The target, a bacterial phasin domain-containing protein: MKDWTSSRERYLREPVSNRLGELAANLARIKSFSRNDLNCDAVASLIEESKFFIEWTAMDAGIDRAAELVEMQVQLARWQLSWKSISADYSQRMKVAEQAKAWSDIVLEMSGLLSEPVPRHSRG

The starting binder, a 65-residue minibinder: MKTKEEEAQEAIRELREILKKNPEIKEILKPPFDIIRRFFSEEGNYDKAKKLVDSILEIIKRNLK

Computed backbone of the complex, before any changes:
């Protein structure tokens, strides 16, 4: 597992919309990778990374969105605490996958990225 | 009668004490707990902070030995 220090530095350089997009992508990967129990360790890493993305962005997203993000973070922590048992049970793993996808859609909506491409370096 | 701020502060203190006693749980739950404490600092959003602390307390209850 990588040191989070350089991931944090790179992540924080991005605008909040891009940071939320990366979180949404991670949550979608949790769904995709959870279908196969051989990905157990990879999903555990995605869960932990998603917790950090929320830690690093929530207060910049506005307090109402921050509350939603922290609720997700609390559940990600719950999954992390019990991940070995959750991932070994197909039914529980699929519930995690579906919840992660639902959160991915919510976070992507928060980001505004679905509406229009955001010109980061455009003038005018 | 307690204010919303007092209720949230009590819940935060309770959670902090539980996390001190449970270092493995503390490490995993510290990131959301730290954000909740900052909700207090930023706009006094005490109802949301209390609700989130209660969610964490429920998770701890389900996972304590």

The site is a mostly helical stretch of the target, from Lys51 to Ser82. It offers a band of hydrophobic side chains, including Met59, Ile63, Val70, Val74 and Leu81, with charged residues such as Glu55, Asp64, Glu71 and Arg78 alongside. The binder meets this surface with its second and third helices.

Every structure and outcome here comes from a prediction model, and no binding was measured. Each round makes one substitution in the working design, meaning the best binder so far.

## Round 1: Arg62Glu

In the computational model, does Arg62Glu tighten or loosen the complex?

Result: It tightens the modelled complex greatly. On the binder's third helix, Arg62 sits close to the target's Arg78, positive beside positive. Glutamate turns that likely repulsion into a salt bridge, which apparently outweighs the loss of a hydrogen bond from binder Asn63 to target Ser82. Arg62Glu joins the working design.

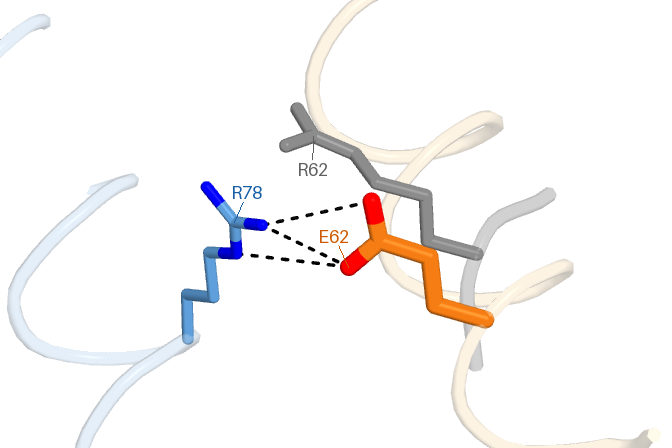
Arg62Glu beside target Arg78, with the old side chain in gray, the new one in orange and the target in blue. Each close-up shows one of several predicted models, with close polar atoms joined by dashes; the description keeps to bonds found in a majority of the models.

## Round 2: Phe39Ala

For predicted binding, is Phe39Ala an upgrade or a downgrade?

Result: A downgrade. From the binder's second helix, the Phe39 ring spreads across the target's Met59, Ile63, Ala66 and Ala67. Alanine's methyl group reaches only Met59, probably leaving much of this hydrophobic patch uncovered. Phenylalanine stays.

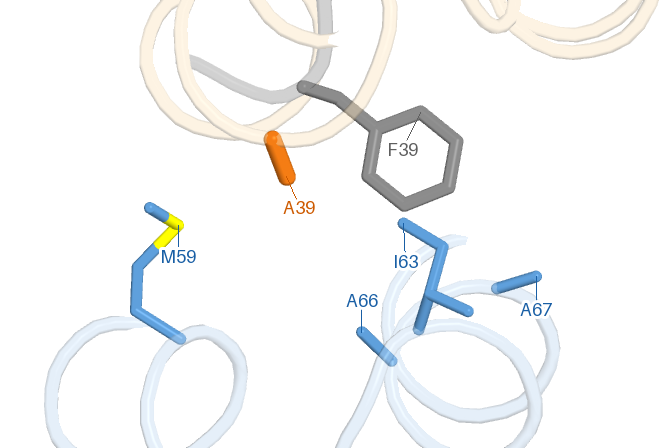
Phe39Ala with target Met59, Ile63, Ala66 and Ala67.

## Round 3: Asn63Leu

Would one expect Asn63Leu to bind less well than the working design?

Result: Yes, weaker binding is expected. Near the end of the binder's third helix, Asn63 rests against target Leu81, and leucine does the same. Pairing two leucines sounds attractive, but it brings no new partner, and binder Pro31 loses touch with target Phe52. The local contacts do not explain the drop. Asparagine is kept.

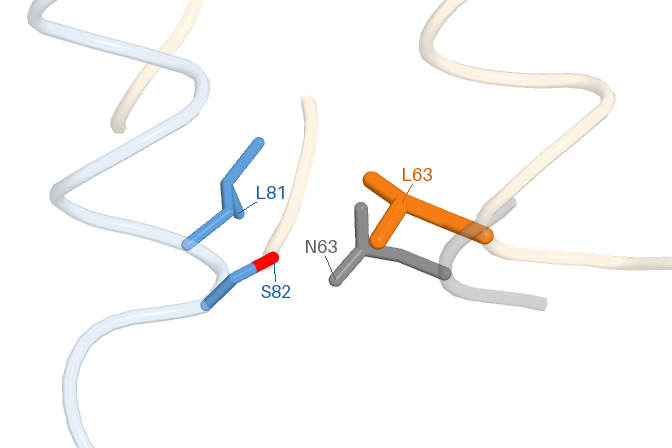
Asn63Leu near target Leu81 and Ser82.

## Round 4: Ile59Met

Is the Ile59Met variant predicted to bind more strongly?

Result: No, it is predicted to bind more weakly. Ile59, on the binder's third helix, lies against the target's Val74 and Arg78. The longer, more flexible methionine keeps Arg78 but trades Val74 for Leu81, which suggests that Val74 is the more valuable partner. The substitution is dropped.

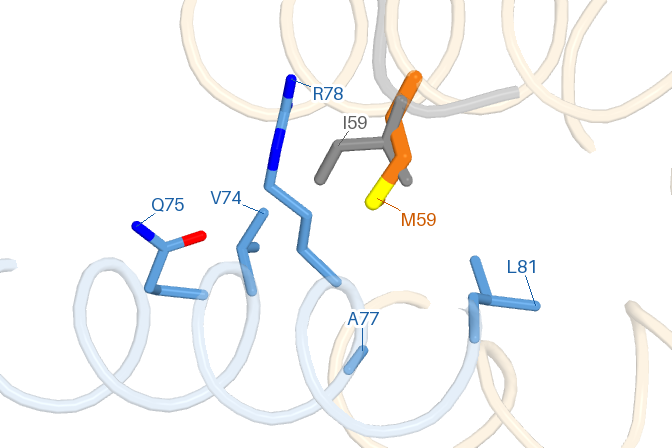
Ile59Met among target residues including Val74, Arg78 and Leu81.

## Round 5: Ile28Leu

In the model, does Ile28Leu undermine what the working design does well?

Result: Yes, it undermines it. On the binder's second helix, Ile28 makes a backbone hydrogen bond to target Lys51 and nestles against Ala77, Gln80 and Leu81. Leucine loses the Ala77 contact, while binder Leu29 shifts from target Leu81 to Ala77. Since leucine and isoleucine are the same size, shape is the likely cause. Isoleucine remains.

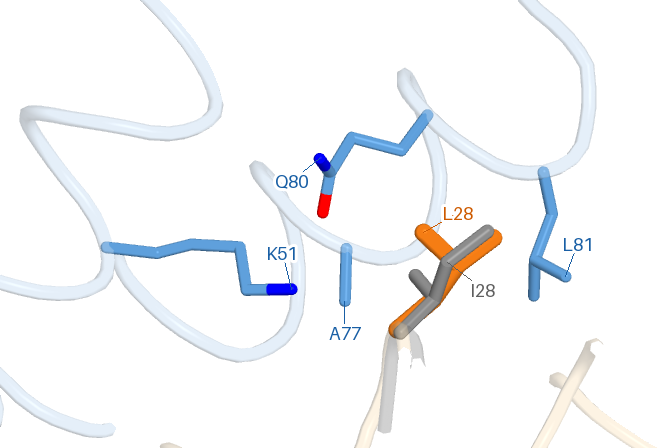
Ile28Leu with target Lys51, Ala77, Gln80 and Leu81.

## Round 6: Ile28Met

Does Ile28Met tighten or loosen the computed complex?

Result: It loosens the computed complex considerably. Methionine also preserves the backbone hydrogen bond and misses target Ala77. In addition, binder Leu29 leaves target Leu81, and binder Pro31 leaves target Phe52. Both replacements suggest that isoleucine's branch close to the backbone suits this spot, and Ile28 stays.

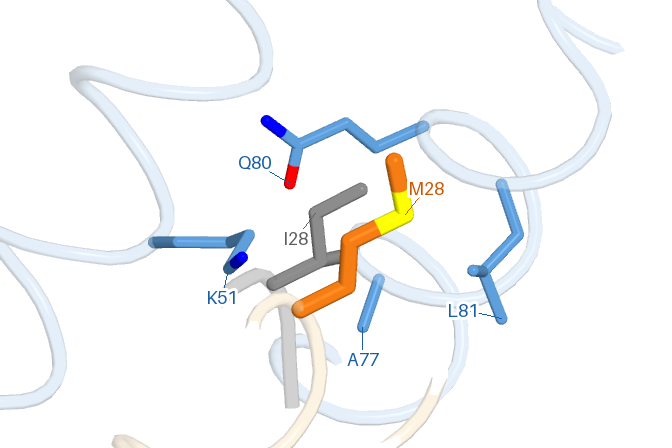
Ile28Met with target Lys51, Ala77, Gln80 and Leu81.

## Round 7: Ile59Thr

Is Ile59Thr an upgrade or a downgrade for modelled binding?

Result: A large downgrade. Threonine is branched like isoleucine but shorter and polar, and it holds target Arg78 while losing Val74. Gains elsewhere, including a salt bridge from binder Lys48 to target Asp64, do not rescue it. As with methionine, giving up Val74 appears costly, so Ile59 is retained.

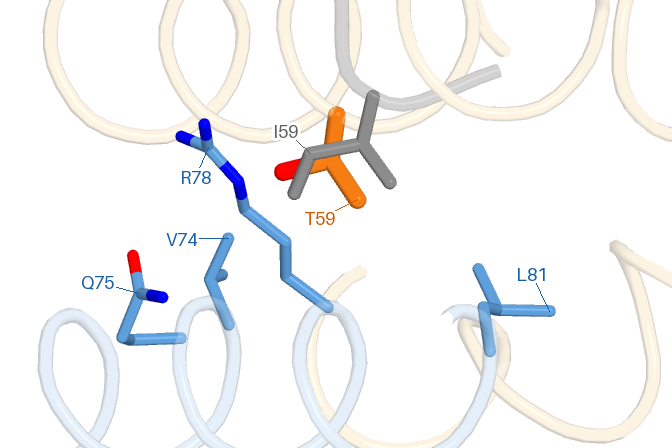
Ile59Thr with target Val74, Gln75, Arg78 and Leu81.

## Round 8: Phe39Trp

Is Phe39Trp expected to bind less well than the working design?

Result: Yes, much weaker binding is predicted. Tryptophan keeps the target's Ile63 and Ala67 and reaches Val70, but gives up Met59 and Ala66. Binder Ile35 also comes away from target Glu55. The double ring is probably too bulky to sit as phenylalanine does, and it is set aside.

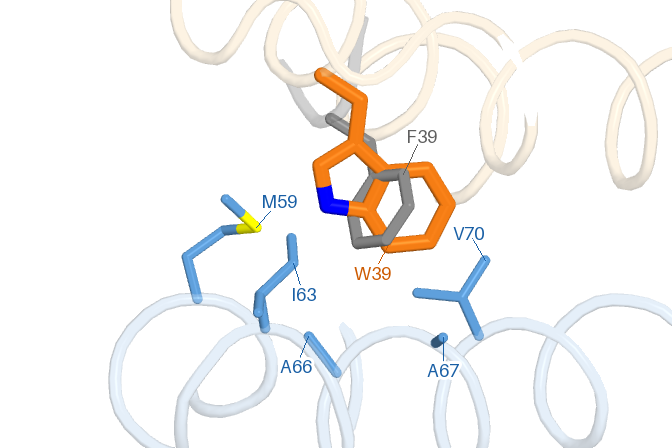
Phe39Trp with target Met59, Ile63, Ala66, Ala67 and Val70.

## Round 9: Lys48His

Is Lys48His predicted to strengthen binding?

Result: No, predicted binding weakens. Lys48, on the binder's third helix, touches target Ala67 and forms a salt bridge with Glu71. Histidine, shorter and mostly uncharged at neutral pH, keeps only Ala67. The missing charge pair is the likely cost, and lysine stays.

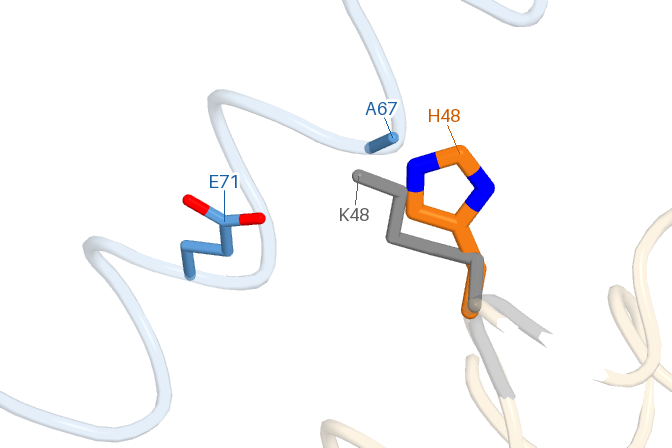
Lys48His beside target Ala67 and Glu71.

## Round 10: Asn45Ala

Does Asn45Ala undermine the working design's predicted hold on the target?

Result: No, it builds on it. At the start of the binder's third helix, Asn45 has no consistent partner in the working design, whereas alanine settles against target Ile63. Binder Phe40 also engages the target's Ile63, Ala66 and Ala67, although some other contacts with Met59 and Ala67 go. A small nonpolar residue may simply fit better beside this hydrophobic patch. Asn45Ala is carried forward.

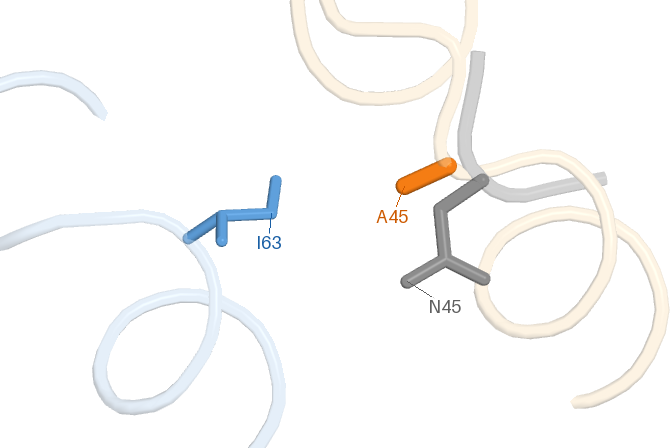
Asn45Ala beside target Ile63.

## Round 11: Ile36Thr

In the model, does Ile36Thr make the complex tighter or looser?

Result: Much looser. Ile36, on the binder's second helix, has no stable target contact at this stage, and threonine only grazes target Val70. Binder Phe40 loses its newly gained contacts. The effect may be indirect, with a polar group unsettling the hydrophobic packing behind the interface. Isoleucine is kept.

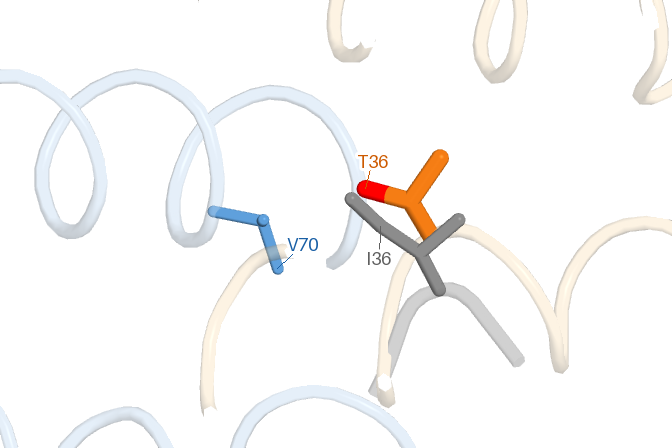
Ile36Thr near target Val70.

## Round 12: Ile56Phe

For computed binding, is Ile56Phe a step up or a step down?

Result: A long step down. From the binder's third helix, both side chains touch target Val74. Elsewhere, binder Phe40 leaves the target, while binder Arg38 and Glu42 meet target Met59. The larger, rigid ring may force the helices to sit differently. Ile56 stays.

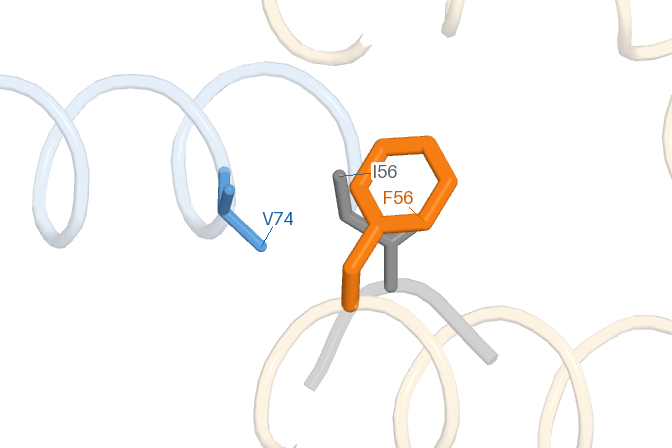
Ile56Phe beside target Val74.

## Round 13: Pro32Asn

Should one expect Pro32Asn to bind less well than the working design?

Result: Yes, weaker binding is expected. Pro32, in the binder's second helix, tucks against the target's Gln73 and Val74. Asparagine hydrogen bonds to Gln73, including its backbone, but no longer touches Val74. The new bonds apparently cannot pay for fitting a longer side chain here, and proline remains.

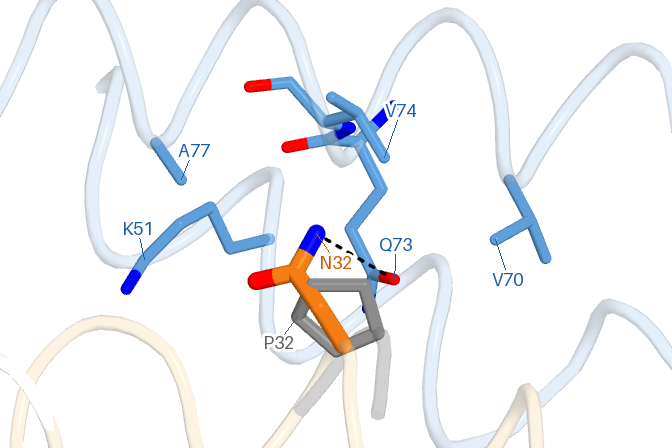
Pro32Asn among target residues including Gln73 and Val74.

## Round 14: Ile35His

Does the model predict stronger binding for Ile35His?

Result: No, it predicts far weaker binding. Ile35, on the binder's second helix, lies against the target's Glu55 and Val70. Histidine keeps both and adds a hydrogen bond to the Glu55 backbone, so the contacts alone do not explain the loss. Burying a polar ring in place of a hydrocarbon chain may be expensive. The substitution is dropped.

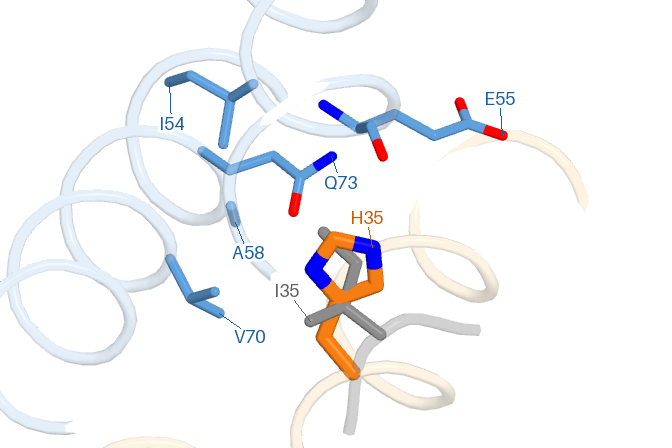
Ile35His among target residues including Glu55 and Val70.

## Round 15: Phe39Trp

With Ala45 now in the binder, does Phe39Trp undermine the modelled interface?

Result: Yes, severely. This time tryptophan touches the same target residues as phenylalanine: Met59, Ile63 and Ala66. Lost partners therefore cannot account for both tryptophan results, and an awkward fit of the larger ring is the more plausible reading. Phe39 stays.

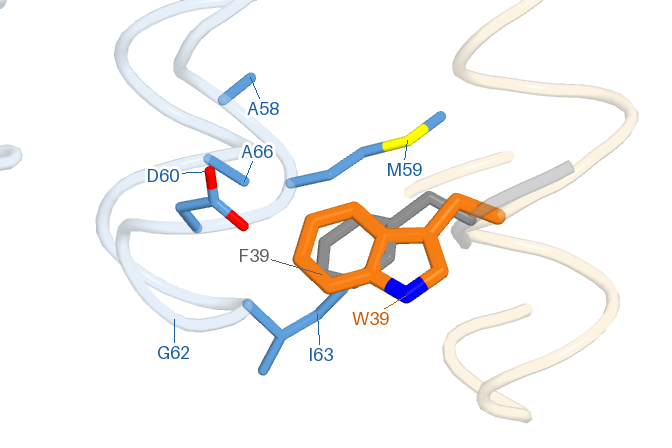
Phe39Trp among target residues including Met59, Ile63 and Ala66.

## Round 16: Leu52Met

Does Leu52Met tighten or loosen the predicted complex?

Result: It loosens the predicted complex markedly. Leu52, on the binder's third helix, leans on the target's Val70 and Glu71. Methionine keeps Val70 but swaps Glu71 for Ala67, and binder Phe40 disengages from the target. Branched leucine probably fills this space better than a flexible chain, and it is retained.

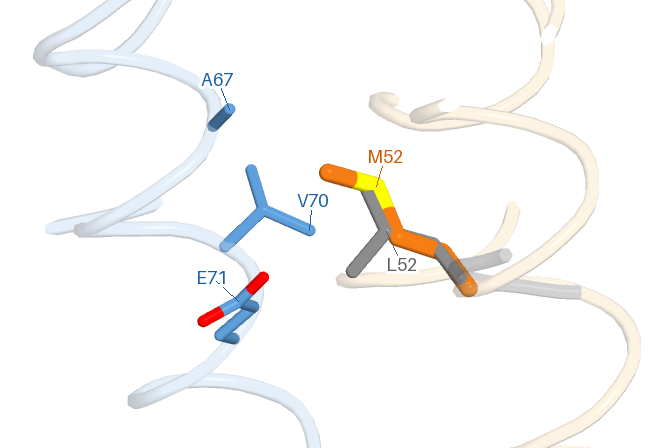
Leu52Met with target Ala67, Val70 and Glu71.

## Round 17: Asp34Asn

Is Asp34Asn an upgrade or a downgrade for predicted binding?

Result: An upgrade. On the binder's second helix, Asp34 holds a negative charge close to the target's negative Glu55. Asparagine is similar in shape but neutral, and it hydrogen bonds to Glu55. Packing also shifts elsewhere, but exchanging repulsion for attraction is the simplest explanation. Asp34Asn enters the working design.

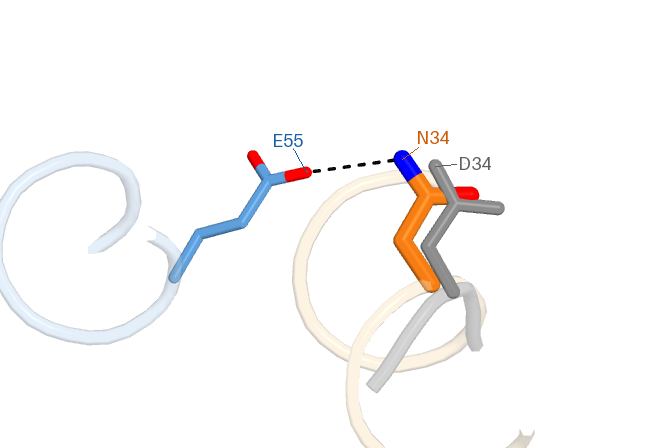
Asp34Asn beside target Glu55.

## Round 18: Pro32Leu

Would Pro32Leu be expected to bind less well than the working design?

Result: Yes, far weaker binding is predicted. Leucine keeps the target's Gln73 and Val74 and adds Ala77. Other contacts rearrange, with binder Ile36, Lys48 and Leu52 losing their packing against target Val70, Asp64 and Glu71, respectively. The added bulk may act as a wedge. Proline stays.

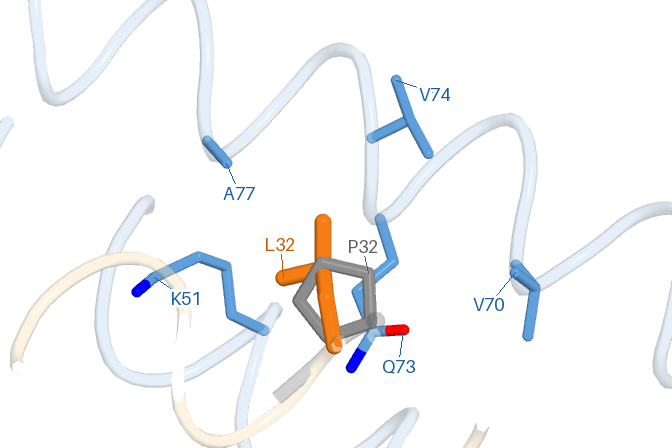
Pro32Leu among target residues including Gln73, Val74 and Ala77.

## Round 19: Pro32Ser

Is the Pro32Ser variant predicted to bind more strongly?

Result: No, predicted binding is comparable. Serine replaces proline's packing against the target's Gln73 and Val74 with a hydrogen bond to Gln73. Set beside asparagine and leucine, this suggests that small size matters more here than polarity. With no clear gain, the working design keeps proline.

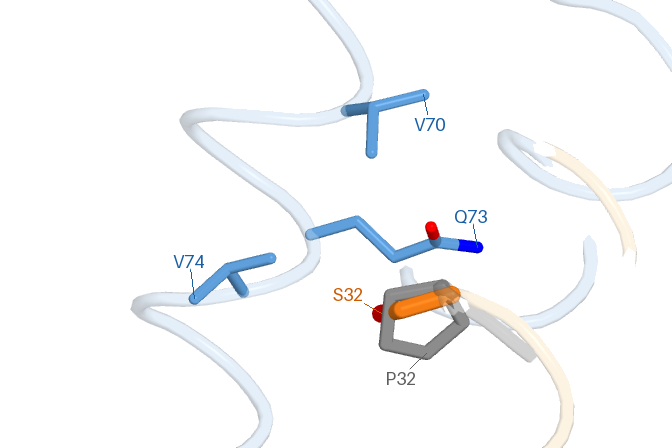
Pro32Ser with target Val70, Gln73 and Val74.

## The final design

The best design overall is Asp34Asn + Asn45Ala + Arg62Glu. It is predicted to bind far better than the starting binder, and its interface is modelled with confidence.

Its sequence: MKTKEEEAQEAIRELREILKKNPEIKEILKPPFNIIRRFFSEEGAYDKAKKLVDSILEIIKENLK

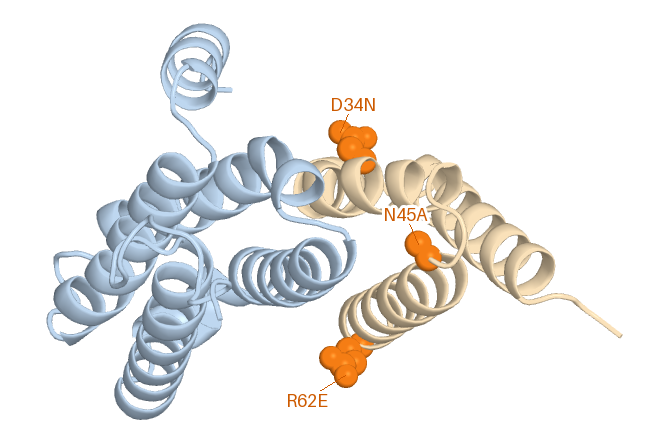
The whole final complex, with the target in pale blue, the binder in pale orange and the side chains that differ from the start as orange spheres.

## What this target wants

The predictions favor a closely fitted hydrophobic face. On the binder's second helix, that means Ile28 against target Ala77 and Leu81, Ile35 and Ile36 by target Val70, and Phe39 over the patch around target Met59 and Ile63. On the third, branched Leu52, Ile56 and Ile59 cover target Val70 and Val74. Small residues are preferred at binder position 32 (proline or serine) and position 45 (alanine).

Around that face, the predictions favor complementing the target's charges: glutamate at binder position 62 for target Arg78, neutral asparagine at 34 for target Glu55, and lysine at 48 within reach of target Asp64 or Glu71.

They disfavor like charges facing each other, extra bulk at binder positions 32, 39 and 56, trimming Phe39 to alanine, and polar residues or methionine in place of the branched hydrophobic ones. An added hydrogen bond or a greasier side chain seems to be worth little here unless the shape also fits.